Mutational analysis of a minibinder against UTP--glucose-1-phosphate uridylyltransferase

The target was UTP--glucose-1-phosphate uridylyltransferase.

Target sequence: MTSTSARIVKAVVPVAGLGTRFLPATKATPKEMLPVVDKPAIQYVVEEAVASGISDVLMVTGRNKRPLEDHFDRNYELEAELLRKGDTDRLARVCAPTELADIHYVRQGDPRGLGHAVLCAAPHVGSEPFAVLLGDDLIDPRDPLLSRMIEVREQHGGSVVALMEVDPSQIHLYGCAVVRHDRDGDTVQVTDLVEKPAPGTAPSNYAVIGRYVLDPAVFEVLRRTEPGRGGEIQLTDALRELAHTNEGGPVHGVVFSGRRYDTGDRSDYLKATVRIAWEREDLGPEFRTWLREFMAADVLAPAH

Starting binder sequence: DDEYEYELAVFRDEESGASLVEVRIRPRHGGRKDRVLYGIGKNDDELEDAIAEANRRLARWKARDEERRRRERRQ

Structure prediction before any mutation:
Amino acid sequence: MTSTSARIVKAVVPVAGLGTRFLPATKATPKEMLPVVDKPAIQYVVEEAVASGISDVLMVTGRNKRPLEDHFDRNYELEAELLRKGDTDRLARVCAPTELADIHYVRQGDPRGLGHAVLCAAPHVGSEPFAVLLGDDLIDPRDPLLSRMIEVREQHGGSVVALMEVDPSQIHLYGCAVVRHDRDGDTVQVTDLVEKPAPGTAPSNYAVIGRYVLDPAVFEVLRRTEPGRGGEIQLTDALRELAHTNEGGPVHGVVFSGRRYDTGDRSDYLKATVRIAWEREDLGPEFRTWLREFMAADVLAPAH
Amino acid sequence: DDEYEYELAVFRDEESGASLVEVRIRPRHGGRKDRVLYGIGKNDDELEDAIAEANRRLARWKARDEERRRRERRQ
């Protein structure tokens, strides 16, 4: 027996969504390419994966995602121009995404939900444990959620979901986990999951957020998972089945209390942008001064 | 190295003095994609520093890859 199963080196990043909450900006630009300050959201996500020890990233793409693919590819003409100008700071910024990880692409085809996007990765992942990172969840690197989830799998086996306790008025927007608190600390056992429960019917306020560490048993479960909410194959439904049958080991949750932004939501996207700009050494001092003055003016108060 | 071929290339602009150093890691077998690691020099005096940076990144990559291969052999 190898108690230290294969190190998690592969991640799946579903990026096939339409980004409709950001229209018209996302008509021709993937939402994952929207800049958070001066770096697209997807680059933060890949950086988180790499910081957690992942070196192999599979993007499950859809229509109009070429700018995302190009972002991680070489641009020889741009590199040559920056070199000629001696603009080494920007040259470094252009080179960084290319060297981050081994990045692979597969198209989802028809968008049939997150569970289907994950299933598209089965040929690449094989029988290895793997991470899933949603492209529109940003986790502050000072709160290293994915690394913690990998530790939990190493300690206990099975699969791990990321959870946040949310306001009861918001839980219907998420997959909802029923948990058992049988250990001290941030780790729980997940006993049930419900995708986007009807308002007022959620069995808990523990929302599933966009980080997963999965046992490869999830692929066989996904293959037999019936279309659920919205006619889509739901990853939540497959994880519910794993929790009930123990087929790939238990399902654990890590209750995250750190800084998370949903960059698929316009309000949270703005909050992420402000936070990152505020904290940057190169932008922060001037931005903080301007923002304090902006907030102090009576004209800032919204009507009503 | 029996697993990988390594190639170092230096791209240098004489007017600006800036340099981009690449180390390309080419798997010999298995169809995996090349990896590229970088070092950047602002001027002529920094070329050796840029090469050293690229080599430090390569050393870190080699250490991680050796640990990965060791774990795989135990399976």

All structures and effects on binding described here were computed, and none was measured.

1. The starting design, as the first parent, received D13L and R24N. Binder Asp13, in strand 1, lay against target Leu83 and Arg84, while binder Arg24, in strand 2, sat near the like-charged target Arg74. The pair was predicted to diminish binding, and the parent was kept. The variant could not be placed reliably on the target, so its contacts offered no explanation, and neither mutation could be blamed alone.

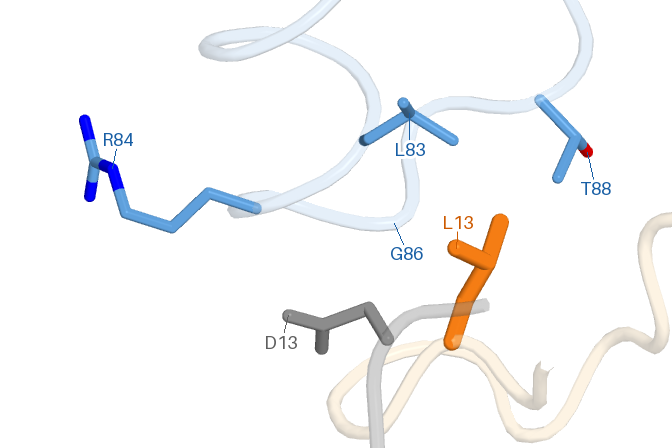
The D13L site, with the old side chain in gray, the new one in orange, and target Leu83, Arg84, Gly86 and Thr88 in blue. Each close-up shows one of several predicted models, with close polar atoms joined by dashes; a bond that most other predictions lack is treated as absent in the text.

2. This step combined A18M and K42R. Binder Ala18, in strand 2, grazed target Leu83, Gly86 and Thr88, and the binder's loop residue Lys42 rested on that same threonine. Together the mutations were computed to be unfavorable and were dropped. No dependable model of the complex emerged. Larger side chains may have crowded the area around target Thr88, but this remained conjecture.

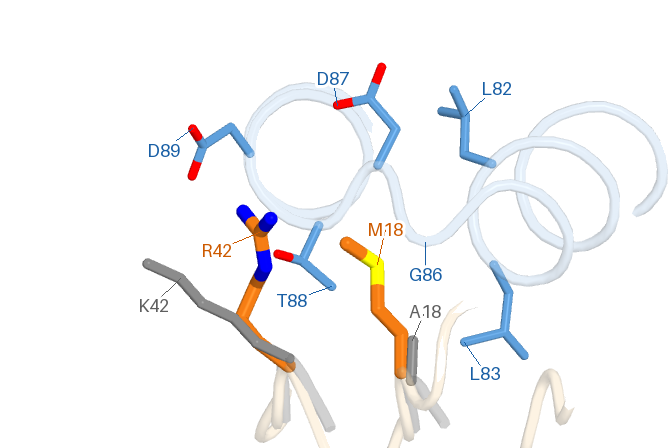
K42R and A18M laid onto the parent's pose, near target Leu83, Gly86, Asp87, Thr88 and Asp89.

3. Y38F removed a hydroxyl from strand 3. Binder Tyr38 had hydrogen-bonded to target Arg74, packed against target Cys95 and Glu99, and made a backbone hydrogen bond to that glutamate. The mutation was predicted to boost binding, and the variant became the parent. Phe38 kept the backbone bond and the earlier packing, and now also lay against target Arg74 and Thr98. The site apparently gained more from a well-seated nonpolar ring than from the hydroxyl's hydrogen bond, perhaps because a hydroxyl must give up water to enter an interface.

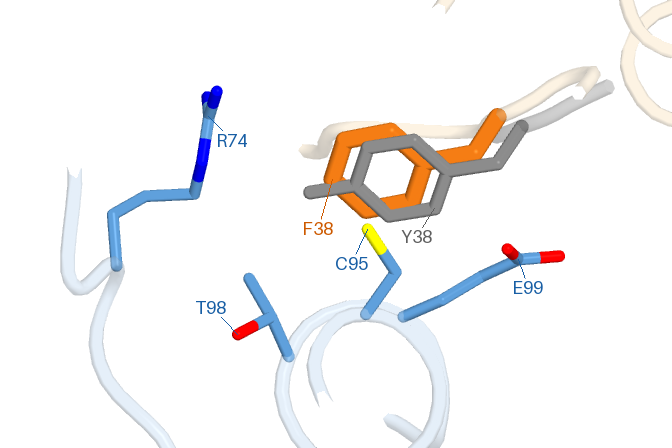
Y38F among target Arg74, Cys95, Thr98 and Glu99.

4. F11I and R57K were made together. Binder Phe11, in strand 1, only brushed target Leu83, whereas binder Arg57, in the helix, packed against target Glu99 and formed a salt bridge with it. Predicted to be advantageous, the pair was carried forward. Ile11 packed against target Leu83, and Lys57 preserved both interactions with Glu99. Elsewhere, binder Arg35 gained packing and a salt bridge with target Asp102, although binder Glu22 came near the like-charged target Glu79. The branched isoleucine may have fitted the leucine better than a flat ring had, but the contributions of the two mutations were not separated.

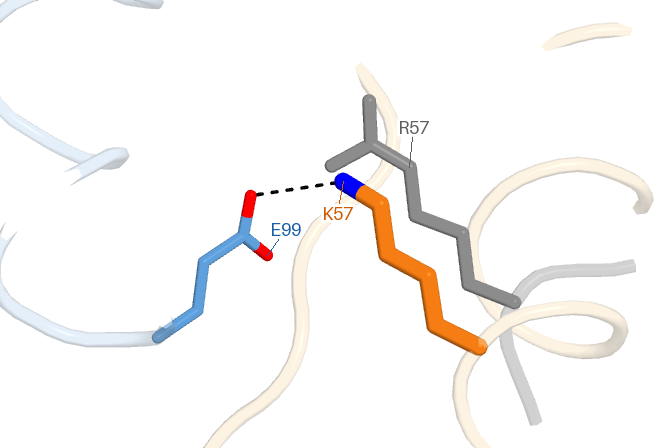
R57K beside target Glu99.

5. The parent next received L37R and R64H. Binder Leu37, in strand 3, made marginal contact with target Glu99, and binder Arg64, in the helix, leaned on target Ser55. The combination was predicted to be severely damaging and was discarded. The variant's position on the target was too uncertain to reveal a cause. A charge in place of leucine could have disturbed the binder's own fold, or histidine could have failed to replace the long arginine.

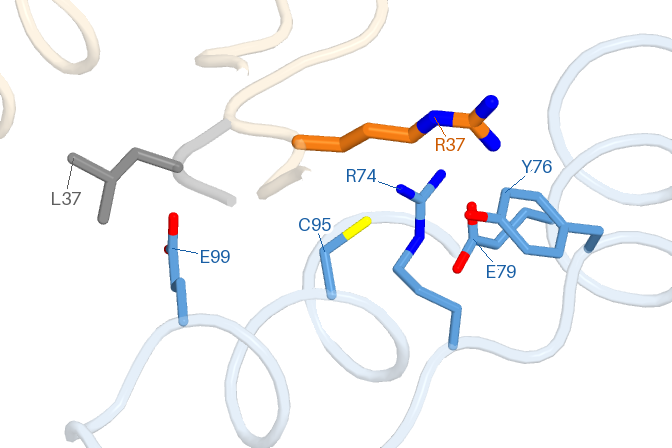
L37R laid onto the parent's pose, with target Arg74, Tyr76, Glu79, Cys95 and Glu99.

6. Q75M altered the binder's C-terminal residue, which lightly touched target Ser127 and Glu128. Its predicted effect was neutral, so the parent stood. Met75 grazed target Ala6 instead, and binder Arg35 lost its packing against target Asp102. Exchanging one faint contact for another at the chain end probably mattered little.

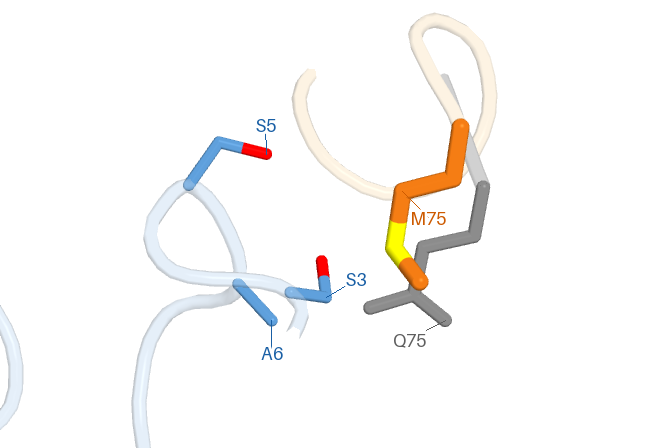
Q75M near target Ser3, Ser5 and Ala6, with the parent laid onto the variant's pose.

7. D13T and S19T placed threonines in strands 1 and 2. Binder Asp13 packed against target Leu83 and Arg84, while binder Ser19 scarcely reached that leucine. The mutations were predicted to be tolerated, without benefit, and were not retained. Both threonines reproduced the old contacts. Binder Glu15 gained packing against target Arg84, while binder Arg35 lost its packing and salt bridge with target Asp102. A small, uncharged polar residue seemed able to stand in for Asp13.

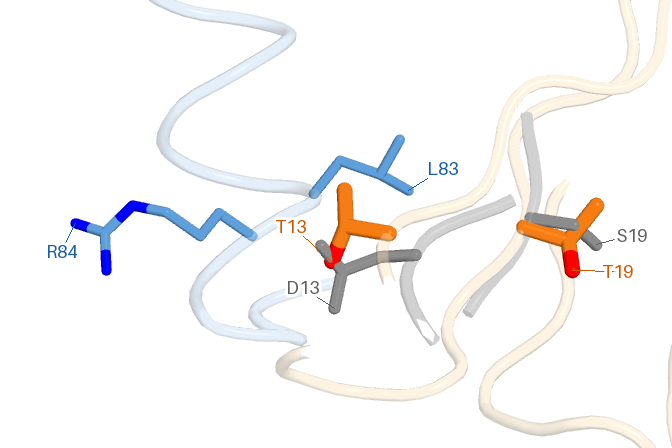
D13T and S19T with target Leu83 and Arg84.

8. E67Q removed a charge from the binder's helix, where Glu67 made only glancing contact with target Arg7. Computed binding was essentially unchanged, and the parent remained. Gln67 touched the arginine just as lightly, while binder Arg71 lost a salt bridge with target Glu128 and approached the like-charged Arg7. Position 67 was probably too peripheral for its charge to count for much.

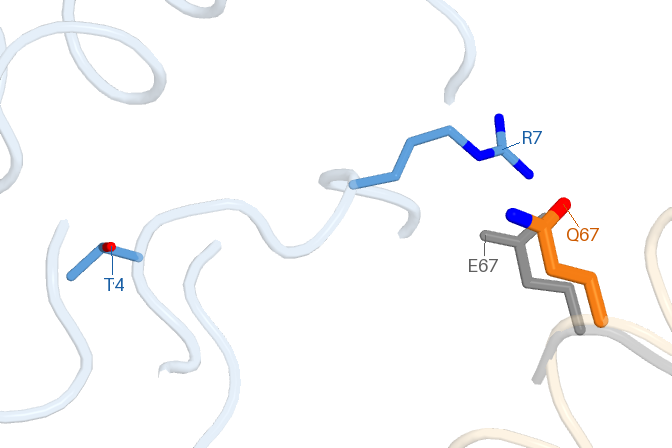
E67Q near target Thr4 and Arg7.

9. This step paired S16T with the charge reversal R24E. The binder's loop residue Ser16 hydrogen-bonded to the backbone of target Leu83, and binder Arg24, still near target Arg74, hydrogen-bonded to target Tyr76. The pair was predicted to be neutral and was set aside. Both hydrogen bonds disappeared, with Thr16 resting on target Gly86 and Glu24 hardly reaching Arg74. Binder Arg32 also replaced Arg35 as the salt-bridge partner of target Asp102. Relief of charge repulsion may have offset the lost bonds.

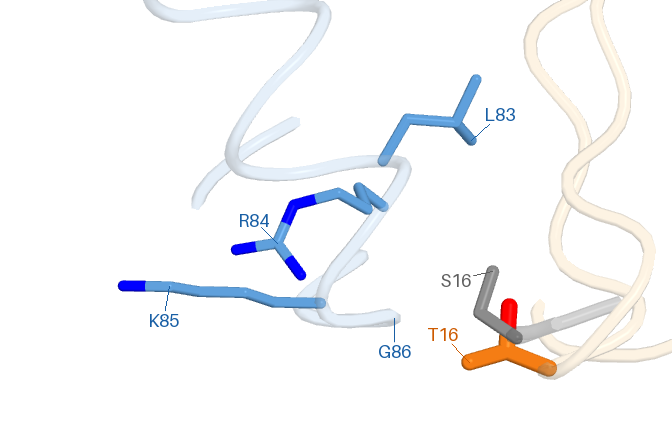
S16T beside target Leu83, Arg84, Lys85 and Gly86.

10. A18Q and L20Y enlarged two side chains of strand 2. Binder Ala18 skimmed target Leu83, Gly86 and Thr88, and binder Leu20 lay against target Leu83 and Leu91. The parent was kept, because the change was predicted to be deleterious. Gln18 packed against target Leu83 and Gly86, and Tyr20 retained both leucine contacts while hydrogen-bonding to target Glu79. Binder Ser16 and Ile40 also gained packing, but binder Ile11 lost its hold on Leu83. The added bulk may have displaced a better nonpolar fit around that leucine, although either mutation could have been responsible.

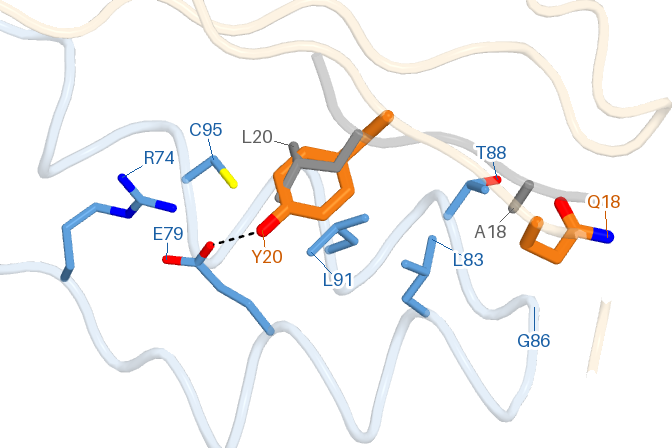
L20Y and A18Q with target Glu79, Leu83, Gly86, Thr88 and Leu91.

11. V36Y introduced an aromatic ring into strand 3, where binder Val36 had only faint contact with target Arg74, Thr98 and Glu99. The mutation was predicted to be beneficial and entered the parent. Tyr36 packed against target Arg74 and hydrogen-bonded to target Tyr76. The like-charge approaches of binder Glu22 to target Glu79 and of binder Arg24 to target Arg74 also vanished. Tyrosine probably spanned a gap that valine could not, offering its ring to the arginine and a polar tip to the target's tyrosine.

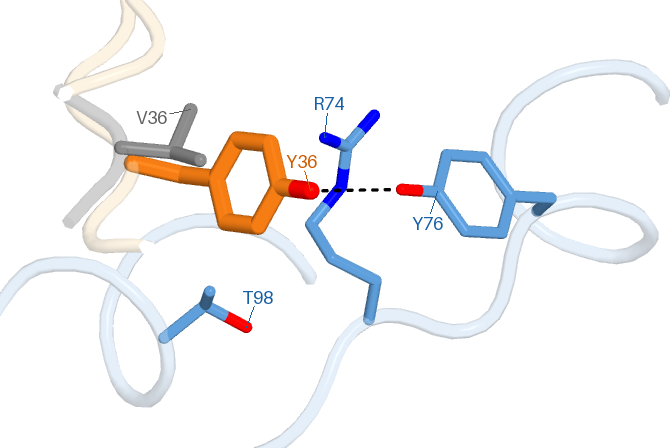
V36Y with target Arg74, Tyr76 and Thr98.

12. R24M replaced binder Arg24, which had no persistent contact with the target in this parent. The mutation was predicted to be harmless but brought no gain, and it was not adopted. Met24 likewise found no steady partner, suggesting that the position contributed little once Tyr36 was present.

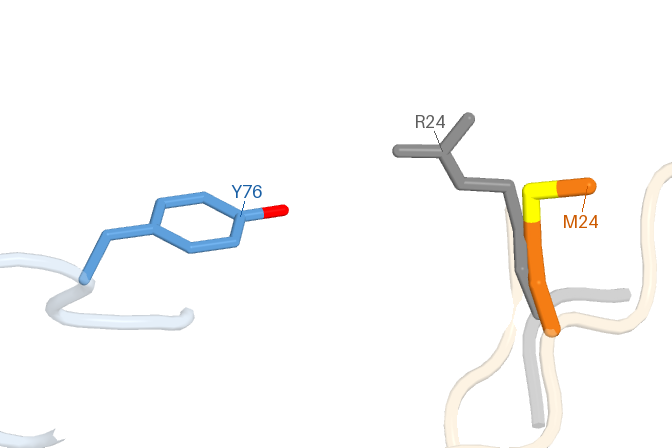
R24M and target Tyr76.

13. Q75R put a positive side chain at the binder's C terminus, where Gln75 brushed target Ser127. Predicted binding stayed about the same, and glutamine was retained. Arg75 hydrogen-bonded to that serine, while binder Arg71 moved near the like-charged target Arg7. A bond made by a presumably mobile, exposed terminus may have been worth little.

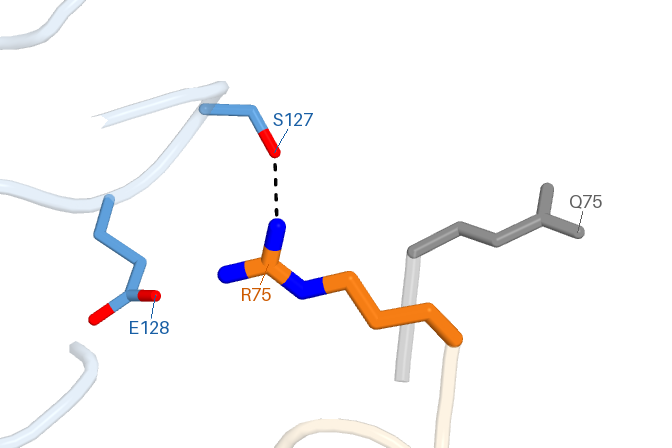
Q75R near target Ser127 and Glu128.

14. A18G removed the methyl group of binder Ala18, a residue in slight contact with target Leu83, Gly86 and Thr88. This mutation was predicted to be harmful and was rejected. Gly18 grazed only Leu83, and binder Ile11 and Leu20 both lost their packing against that target residue. Glycine is flexible and favors strands poorly, so it may have loosened the sheet that held those neighbors in place.

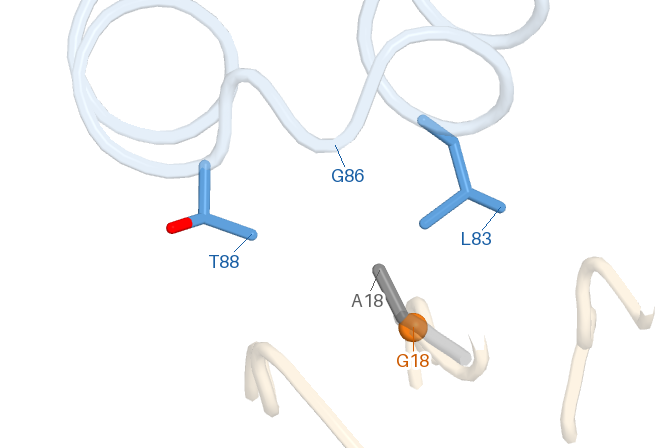
A18G with target Leu83, Gly86 and Thr88.

15. D13N exchanged an acid for its amide at binder Asp13, which rested against target Leu83 and Arg84. The effect was predicted to be neutral, leaving the parent in place. Asn13 kept both contacts, and binder Glu15 gained a salt bridge with target Arg84. As with threonine, the packing seemed to need no negative charge at position 13, although Glu15 may have compensated.

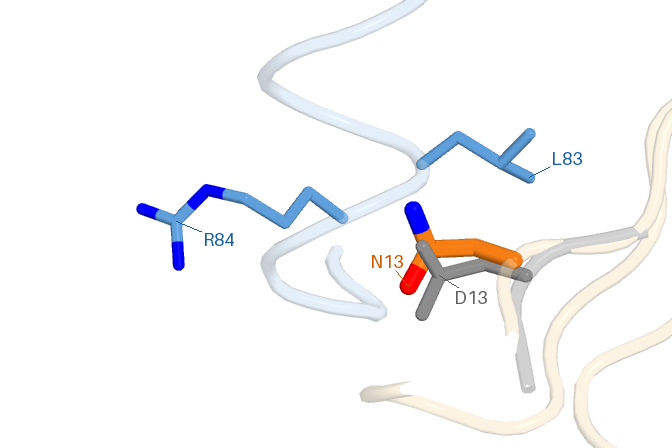
D13N beside target Leu83 and Arg84.

The best design overall was the variant from step 11, which carried F11I, V36Y, Y38F and R57K. It was predicted to bind far better than the starting design, and its interface was modelled with confidence.

Final binder sequence: DDEYEYELAVIRDEESGASLVEVRIRPRHGGRKDRYLFGIGKNDDELEDAIAEANRKLARWKARDEERRRRERRQ

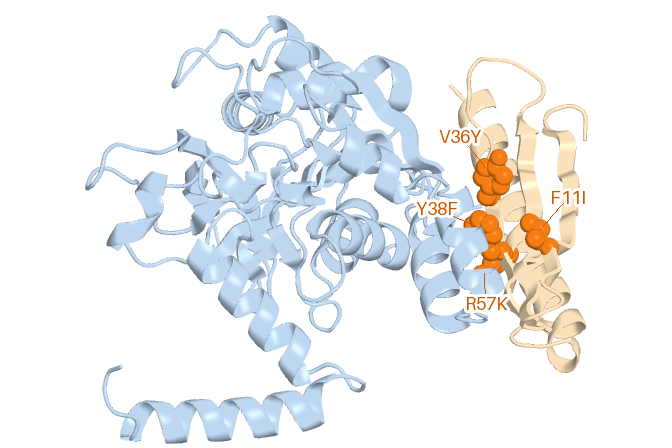
The whole final complex, with the target in pale blue, the binder in pale orange, and side chains that differ from the start as orange spheres.

The predictions favored a binder whose sheet covered two areas of the target's helical surface. At the first, aliphatic side chains did most of the packing: binder Ile11 and Leu20 met target Leu83, Leu20 also reached target Leu91, and binder Ile40 covered target Thr88, Leu91 and Ala92. Small binder residues bordered them. Ser16 bonded to the target's backbone, position 13 accepted aspartate, asparagine or threonine, and alanine was preferred at position 18.

At the second area, the predictions favored aromatic rings around target Arg74. Binder Phe38 fared better without a hydroxyl, whereas binder Tyr36 could hydrogen-bond to target Tyr76. Complementary charges completed the modelled interface, pairing binder Glu22, Lys57, Arg35 and Arg71 with target Arg74, Glu99, Asp102 and Glu128, respectively, although their individual worth was not tested. Binder positions 67 and 75 offered no predicted gain, nor did position 24.

The predictions argued against glycine at binder position 18 and against the bulkier pairs A18M with K42R and A18Q with L20Y. They also disfavored D13L with R24N and, most strongly, L37R with R64H. Overall, they favored preserving the close nonpolar fit around target Leu83 and the aromatic packing at target Arg74 over adding polar contacts at the edge of the interface.